An antibody Fv against a Streptosporangiales regulatory protein

The surface covered by this antibody was a patch of largely nonpolar strands, bordered by a proline-rich loop and by a second loop carrying isoleucine and glycine. It belonged to a regulatory protein from Streptosporangiales, possibly to just one domain of it. All structures and outcomes described here were computed, so they are predictions of binding and not measurements.

Target sequence: MRNIPVDLSALTFVCVSPPRPKLVNQETGEVKTDRNGQTVFTVGLSAADAMGRVDLLNVAVVGDQSVTIGEVVTPVGLVAFPWEAVLGGEKRWGVAYRADRIAPVSAVAPPPASASSGSSDSSAAAGVA

Starting Fv: VH: QVQLQQSGADLVRPGASVKLSCTASGFIFTFYEMHWVKQRPEQGLEWIGRIYPYNGKTKYAPKFQDKATLTADTSSNTAYLQLSSLTSEDTAVYYCGRDDLLGSWGQGTTLTVSS VL: DIVMTQSQKLMSTSVGDRVSITCKASQIVLHAVAWYQQKPGQSPKPLIYLASIRHTGVPDRFTGSGSGTDFTLTINNVQSDDLADYFCLQFSPYSSTFGAGTKLELK

A model of the two together, with the target as the first chain:
């Protein structure tokens, strides 16, 4: 199995580093692109379980993401890619992560104000503490 | 080695503006948010705001939204904090910090506002 | 908007003791909490991020714990070099806030 779907239901994710272009070559500054020429970004996420254990993930995603540090997010389509290589005569291994997108979760929409759209505005949501 | 070098101490008059600088080295400047923090002796630490040099986006604490302006110059790897309409309440040490969670700090700049 | 309350402004202890410094958020902040140490005349130094992860080079005697609104920095086997001010910080998408600080002194 080359990629392992990650079960998100027991985890809470927080953005801990902003989206940044993924580099192919540190010396040249060359950024990674997908087949269609879109830039691949890395987003830093923390993943916490119900016991409060926290892991750090660098998640690759195609295209810029609109997330900020501290935001609770869902890494939609998160998959893990175990890898193994021989580097400098030593066996090395790790796990790479990819998602389809990083969606904000902390933005709880107020109850719909009667399906009136647009301009009746979100002042009702501002009253929650 | 990550380094954040801040501008030297400054003495200014009330009502003036000042621009404090923080020059980065040892990392890719555009890839890390830069934060600014104010410290007065009896007031502890106050977060002013952050800027992401990659795209220039800023966020400010509500207290500083009309006081502070954050900018970044990617050609010189320098972040700036501009403070306007200075009063004695602006007398403080100002720190810049790098990283997603303020893992690296500059040495601080002492600003004195005095008539 | 989120207030971080460090109810202990000053704590006295002895070398070898265990000390717990608390920080309480006015609303849920999950694990986006950090701890800093500051000695007189110095910049703050990072200790803990994400509530429980030690920063590089921080001794194992420093531990962070907590979730939701209640967070604790524990110093086991206090050393004389641990005399400092300690601050918590929460990160939110819109604004970050520090606690007022806890000064640790040795008896």
């Amino acid at each position: 199995m080359r990629n392992i779907p990650v079960d998100l239901s027991a985890l809470t994710f927080v953005c801990v580093s902003p989206p940044r272009p993924k580099l192919v070559n540190q010396e040249t500054g060359e950024v990674k692109t997908d087949r269609n020429g879109q830039t691949v970004f890395t987003v830093g996420l923390s993943a916490a379980d119900a016991m409060g254990r926290v892991d750090l993930l660098n998640v690759a995603v195609v295209g810029d993401q609109s997330v900020t540090i501290g935001e609770v997010v869902t890494p939609v389509g998160l998959v893990a890619f175990p890898w193994e290589a021989v580097l400098g005569g030593e066996k090395r291994w790790g796990v790479a992560y990819r998602a389809d997108r990083i969606a904000p979760v902390s933005a709880v929409a107020p109850p719909p104000a009667s399906a009136s759209s647009g301009s009746s505005d979100s002042s009702a949501a501002a009253g929650v503490a | 080695q990550v380094q954040l070098q801040q501008s030297g101490a400054d003495l200014v008059r009330p009502g003036a503006s000042v621009k404090l600088s923080c020059t980065a080295s040892g990392f890719i400047f555009t890839f890390y948010e830069m934060h600014w923090v104010k410290q007065r002796p009896e007031q502890g630490l106050e977060w002013i705001g952050r800027i992401y040099p990659y795209n220039g986006k800023t966020k400010y604490a509500p207290k500083f939204q009309d006081k502070a302006t954050l900018t970044a110059d990617t050609s010189s790897n320098t972040a700036y904090l501009q403070l306007s309409s200075l009063t004695s309440e602006d007398t403080a040490v100002y720190y810049c910090g790098r990283d997603d969670l303020l893992g690296s700090w500059g040495q601080g700049t002492t600003l004195t506002v005095s008539s | 908007d989120i207030v971080m309350t460090q109810s202990q402004k000053l704590m006295s202890t002895s070398v070898g003791d265990r000390v717990s410094i608390t920080c309480k958020a006015s609303q849920i902040v999950l694990h986006a909490v950090a701890w800093y140490q500051q000695k007189p005349g110095q910049s703050p130094k990072p200790l803990i991020y994400l509530a429980s992860i030690r920063h590089t080079g921080v001794p194992d005697r420093f531990t962070g714990s907590g979730s939701g609104t209640d967070f604790t920095l524990t110093i086991n086997n206090v050393q004389s070099d641990d005399l400092a001010d300690y601050f918590c910080l929460q990160f939110s998408p819109y604004s970050s806030t520090f606690g007022a600080g806890t000064k640790l002194e040795l008896k």

Numbering runs sequentially along each chain. Antibody residues are marked VH or VL, and unmarked residues belong to the target. At the start, VH lay over the loop from P18 to L23, VL covered the strands around V54 and L56, and both reached I69. Each candidate was made from the best design so far, the parent, and compared with it.

The first candidate carried VH Y52T/Y54F in CDR-H2. VH Y52 had rested on P18 and hydrogen-bonded to the P19 backbone, while VH Y54 lay against P21 and F41. Predicted affinity decreased sharply, and the model could not place the antibody reliably. Aromatic rings stack well on proline, and threonine probably lacked the reach to replace one, although the two changes were not separated.

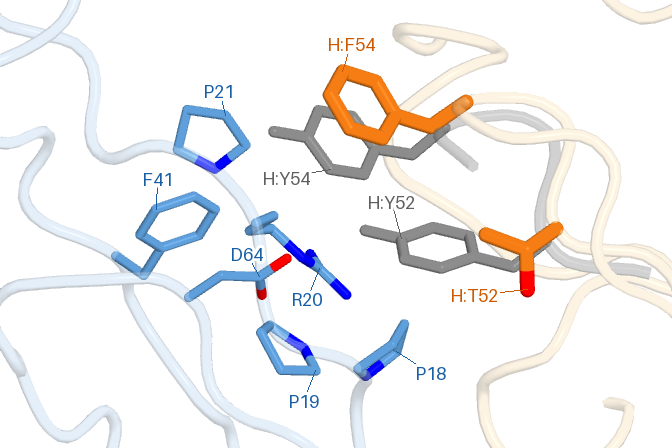
VH Y52T/Y54F is overlaid on the parent's pose near P18, P19, P21 and F41, with old side chains gray, new ones orange and target residues blue. Throughout, dashed lines are the polar contacts of just the one model drawn; the discussion ignores those that don't recur across predictions.

Next came VH Y32D with VL F91V. The tyrosine, in CDR-H1, had only grazed R20, whereas the phenylalanine, in CDR-L3, sat against I69. The pair was predicted to diminish binding greatly, again leaving no dependable pose. Shrinking the ring to valine may have uncovered I69, but the aspartate could also have been responsible.

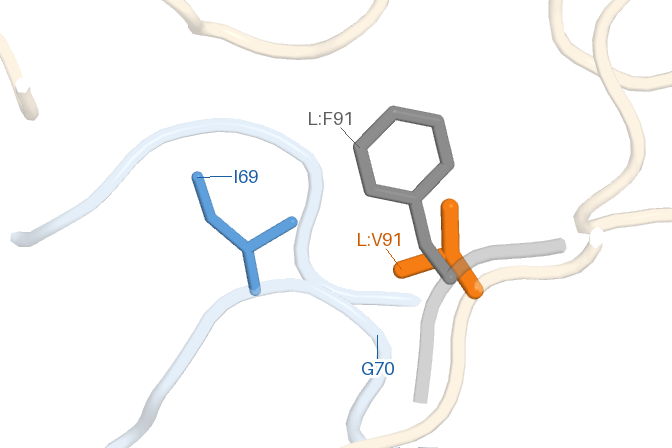
VL F91V is overlaid on the parent's pose beside I69 and G70.

VH Y52W was then combined with VL H31E/Y49D/S52D. Besides VH Y52 on the proline loop, this replaced VL H31, which touched V14, A48 and V54 and hydrogen-bonded to S46, framework residue VL Y49 on L56, and VL S52 at the edge of V54. A steep decrease in predicted affinity followed, with no trustworthy placement. Carboxylates are costly to bury against nonpolar strands, a plausible explanation, though the bulkier tryptophan may have contributed.

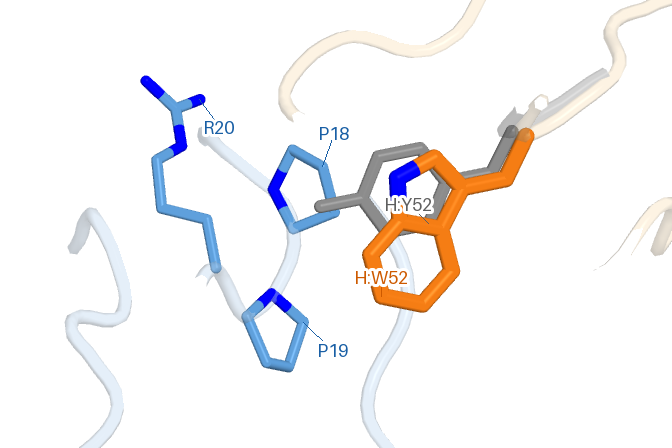
VH Y52W is overlaid on the parent's pose near P18, P19 and R20.

Another candidate paired VH D100E with VL P93I. The CDR-H3 aspartate had formed a salt bridge with R20, and the CDR-L3 proline lay on G70 and E71. Predicted binding was essentially unchanged, so the parent stayed. The pose shifted, with the glutamate now against I69 and the isoleucine taking over the proline's contacts. The salt bridge appeared dispensable, at least in this combination.

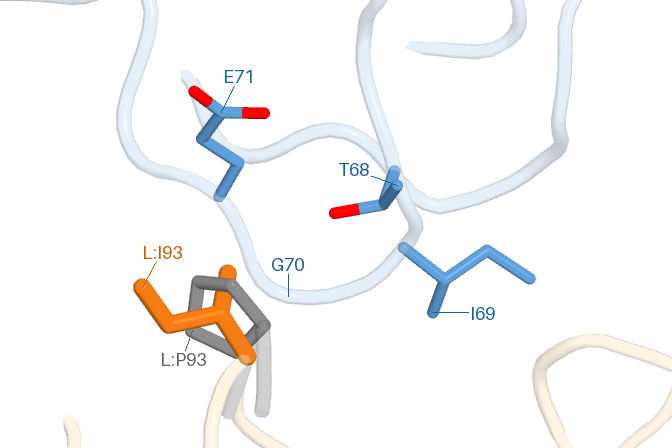
VL P93I is shown with the target loop from T68 to E71.

VH Y54R, on its own, replaced the ring that had covered P21 and F41. It was predicted to boost binding, and this candidate became the parent. The arginine still lay along P21, but also hydrogen-bonded to the P19 backbone and formed a salt bridge with D64. Its long stem and charged tip seemed well matched to a site with a nonpolar wall and an acid beyond it.

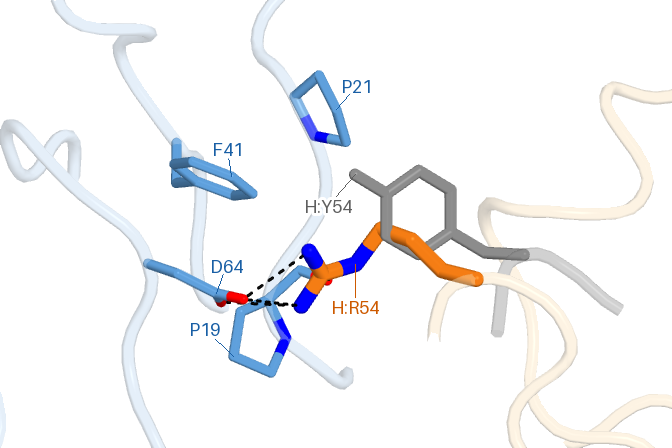
VH Y54R is shown among P19, P21, F41 and D64.

VL Y94N altered a CDR-L3 tyrosine that had touched V108 and hydrogen-bonded to the backbone of V108 and A109, in the target's tail. Predicted affinity held level, and the change was not kept. The asparagine found no lasting partner, while VL L30 gained contact with V72. The tail, rich in alanine, proline and serine, was probably too mobile to offer much of a hold.

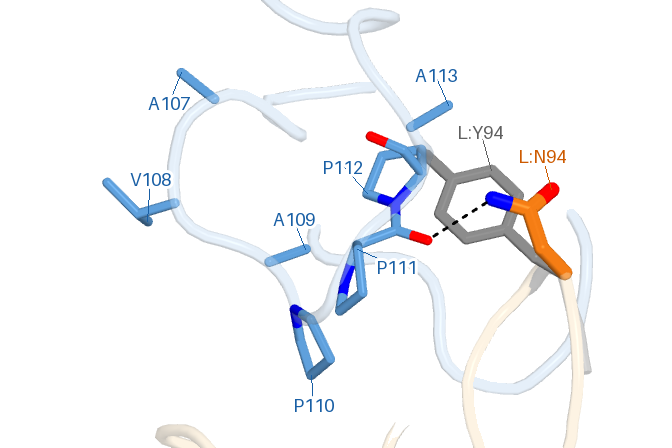
VL Y94N is shown near the tail from A107 to A113.

With VL P93S, the proline on G70 and E71 gave way to a small polar residue. Predicted affinity increased, and the change was carried forward. The serine had no persistent contact itself, but VH R50 now hydrogen-bonded to T68 and the I69 backbone, and VH Y52 extended onto P19. Relieving proline's constraint may have let the Fv settle differently. That was unlikely to be the whole explanation, since isoleucine here, alongside VH D100E, had brought no gain.

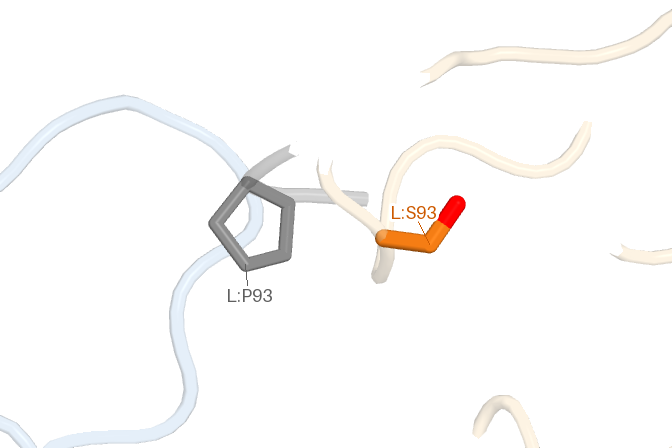
VL P93S is shown with the old binder overlaid on the new pose and no target residue near enough to draw.

The flanking residues were changed in VL S92T/Y94G. VL S92 had just brushed G70, and in this parent VL Y94 no longer held the target consistently. The model predicted a boost in binding, making this the new parent. The threonine remained peripheral, while the glycine made a backbone-to-backbone hydrogen bond with I69. Bonds from VH R50 to I69 and from VH K59 to T68 were lost. Glycine's flexibility may have allowed a close approach that asparagine had not, but the threonine's share was unresolved.

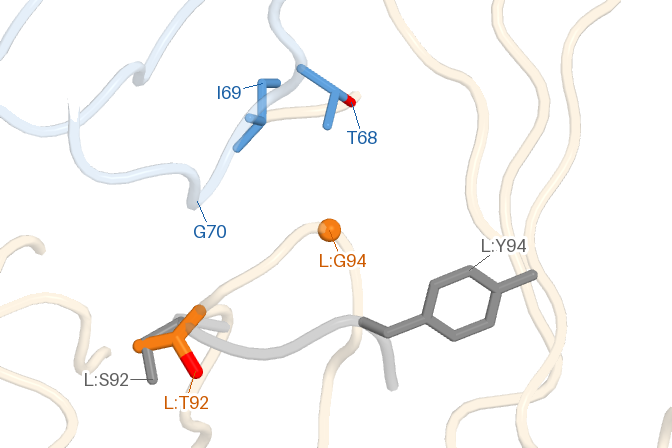
VL S92T/Y94G is shown by T68, I69 and G70, with the old binder overlaid on the new pose.

VL S93R replaced a serine whose backbone had by now formed a hydrogen bond with that of G70. There was no appreciable difference in predicted binding, and serine was retained. Arginine kept the same bond, suggesting that the main chain did the work here and that a positive charge near E71 added little.

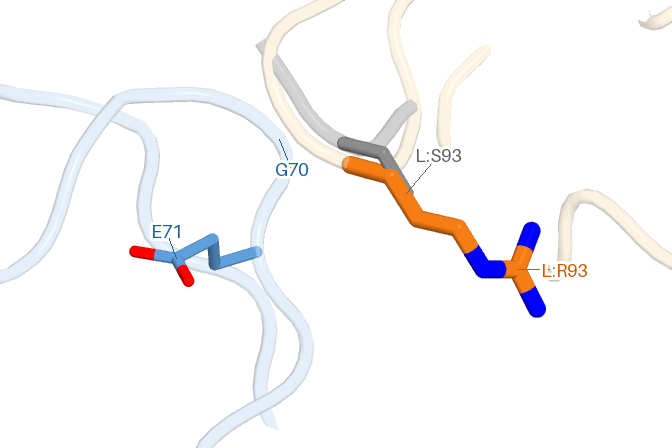
VL S93R is shown beside G70 and E71.

VH F31Y/Y32G/Y52I with VL F91V changed several aromatic residues together. VH F31 had covered R20, P21 and L23 and bonded to R20 through its backbone, VH Y32 leaned on R20, VH Y52 held P18 and P19, and VL F91 covered I69 and G70. Predicted affinity decreased heavily. VH Y31 reached F41 but gave up L23 and the bond to R20, the glycine and isoleucine only skimmed the target, and the valine kept just I69. VH R50 and VH R54 lost hydrogen bonds to T68 and P19. New contacts, including a salt bridge from VH D99 to R20, apparently could not make up for the missing rings.

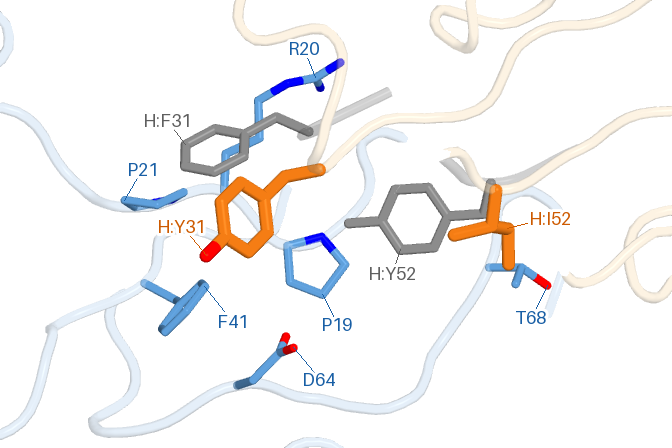
VH F31Y/Y52I is shown near P19, R20, P21, F41 and T68, with the old binder overlaid on the new pose.

In the candidate with VH E33Y and VL L30P, the outgoing glutamate had touched P18 and I69 and hydrogen-bonded to T68, and the CDR-L1 leucine had touched V72. Binding was predicted to diminish markedly. The tyrosine lay against the same residues without the hydrogen bond, and the proline met V14 as well as V72. Bonds from VH F31 to R20 and from VH R54 to P19 disappeared. The added bulk may have nudged VH off the proline loop, or the new proline may have distorted CDR-L1.

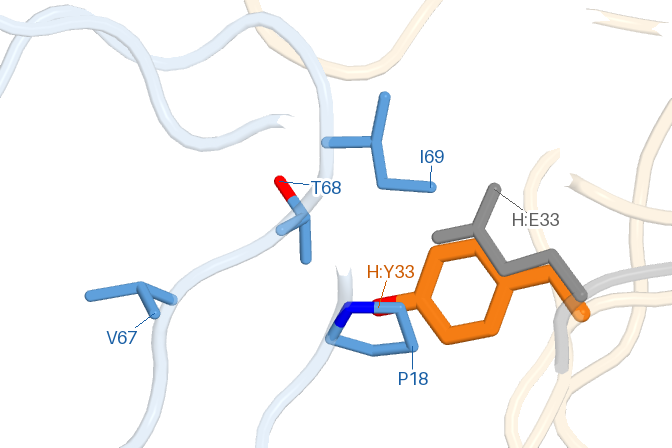
VH E33Y is shown among P18, V67, T68 and I69.

VH Y32D/R50S/R54N/D99A shortened residues across the heavy-chain loops. VH Y32 had contacted R20, VH R50 bonded to T68, VH R54 engaged P19, P21, F41 and D64, and VH D99 touched I69. The result was a large decrease in predicted affinity. In a shifted pose, the new aspartate formed a salt bridge with R20, but the serine lost hold, and the asparagine and alanine made only glancing contact. VH F31 lost L23 and its bond to R20, and VH R98 came near the like-charged R20. Removing the helpful arginine at VH 54 was probably part of the cost.

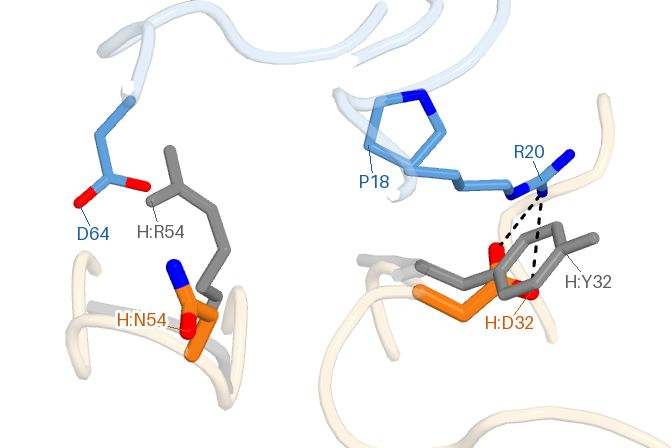
VH Y32D/R54N is shown near P18, R20 and D64, with the old binder overlaid on the new pose.

VL A32L enlarged a CDR-L1 residue that had no regular contact with the target. Predicted affinity stayed about the same, and the parent stood. The leucine reached V14 and G70, but VL L30 let go of V72, so one nonpolar contact may simply have been traded for another.

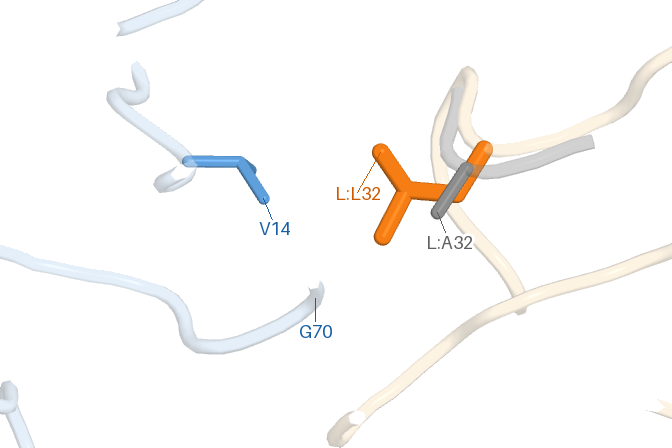
VL A32L is shown with V14 and G70.

VH K57N changed a CDR-H2 lysine that made no sustained contact. It left predicted binding much as it was and was not adopted. The asparagine was equally unengaged, as might be expected at the margin of an interface.

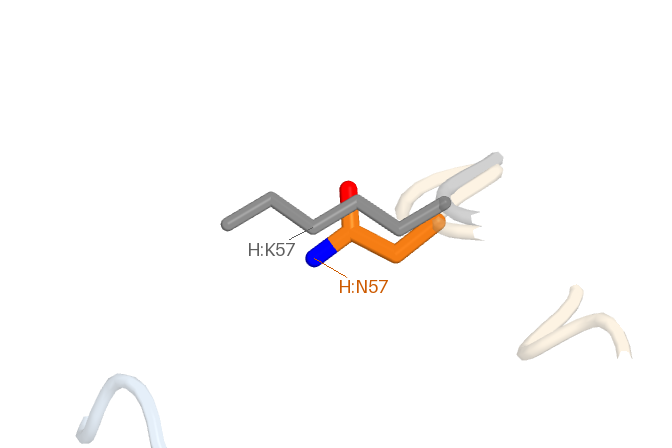
VH K57N is shown with no target residue within drawing range.

VH L101A trimmed a CDR-H3 leucine that likewise had no stable partner on the target. The prediction for binding hardly moved, and leucine remained. Alanine made no lasting contact either, so the larger side chain seemed to contribute little.

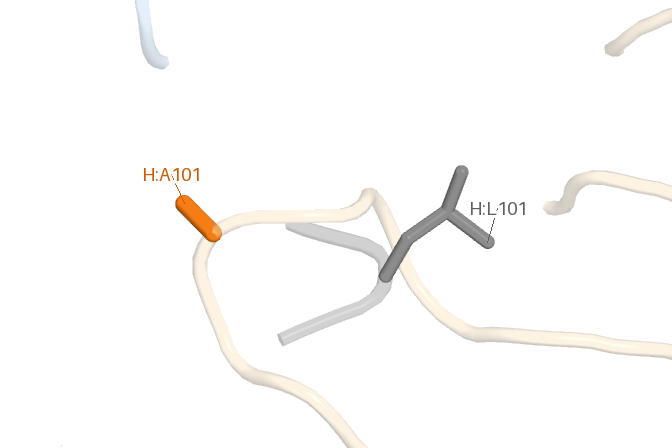
VH L101A is shown with the old binder overlaid on the new pose and no target residue nearby.

VH M34I/D99T was combined with VL A32L/S96N. Of the original residues, only VH D99 had touched the target consistently, at I69. This combination was predicted to boost binding and replaced the parent. The leucine again met V14 and G70, while the other new residues made no firm contact. VH F31 and VH R50 lost their bonds to R20 and T68, and VL L30 left V72. The contacts did not explain the gain. Since the leucine alone had been neutral, the other changes presumably mattered, perhaps by reshaping the loops or removing an acid from beside I69.

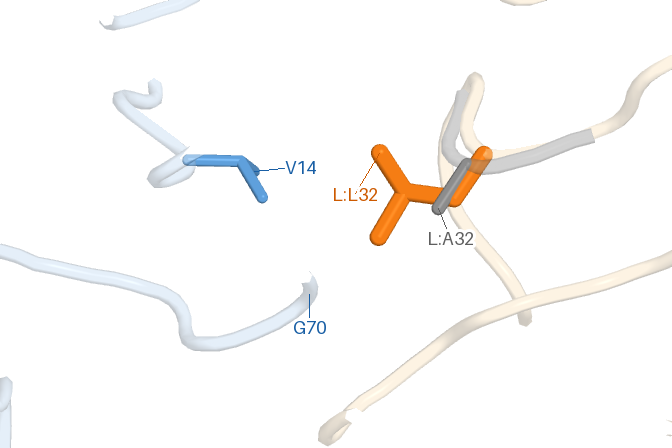
VL A32L is shown against V14 and G70 in the combined candidate.

That candidate was the best overall, carrying VH M34I/Y54R/D99T and VL A32L/S92T/P93S/Y94G/S96N. Its predicted affinity was far above that of the starting Fv, and its interface was modelled with confidence.

Final Fv: VH: QVQLQQSGADLVRPGASVKLSCTASGFIFTFYEIHWVKQRPEQGLEWIGRIYPRNGKTKYAPKFQDKATLTADTSSNTAYLQLSSLTSEDTAVYYCGRTDLLGSWGQGTTLTVSS VL: DIVMTQSQKLMSTSVGDRVSITCKASQIVLHLVAWYQQKPGQSPKPLIYLASIRHTGVPDRFTGSGSGTDFTLTINNVQSDDLADYFCLQFTSGSNTFGAGTKLELK

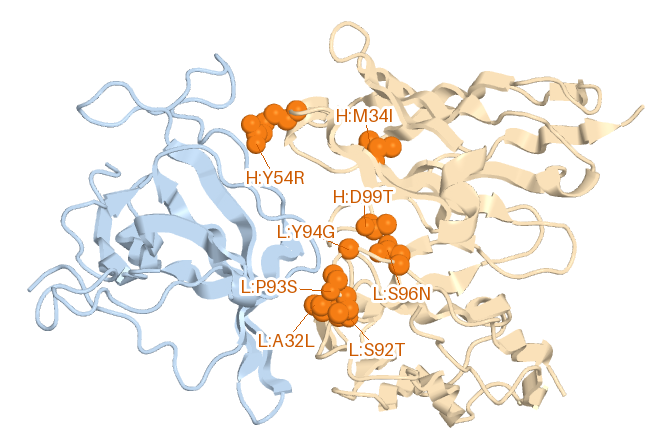
The final complex is shown with the target pale blue, the binder pale orange and side chains that differ from the start as orange spheres.

On the proline loop, the predictions favored aromatic residues, with VH F31 over R20, P21 and L23 and VH Y52 over P18 and P19, together with an arginine at VH 54 linking P19, P21 and F41 to D64. Around I69 and G70 they favored VL F91 and VH E33, beside a flexible CDR-L3 whose residues 93 and 94 could pair backbone with backbone. The strands were covered by nonpolar VL L32, L50 and I53, with VL H31 bonded to S46 and VL Y49 to the V16 backbone.

The predictions argued against acids facing those strands, smaller residues in place of the interface rings or VH R54, and the pairing of a bulky VH 33 with proline at VL 30, although all of these warnings came from combined changes. A salt bridge to R20 was never enough to rescue a candidate, and neither the target's tail nor VH 57 and VH 101 appeared to offer much.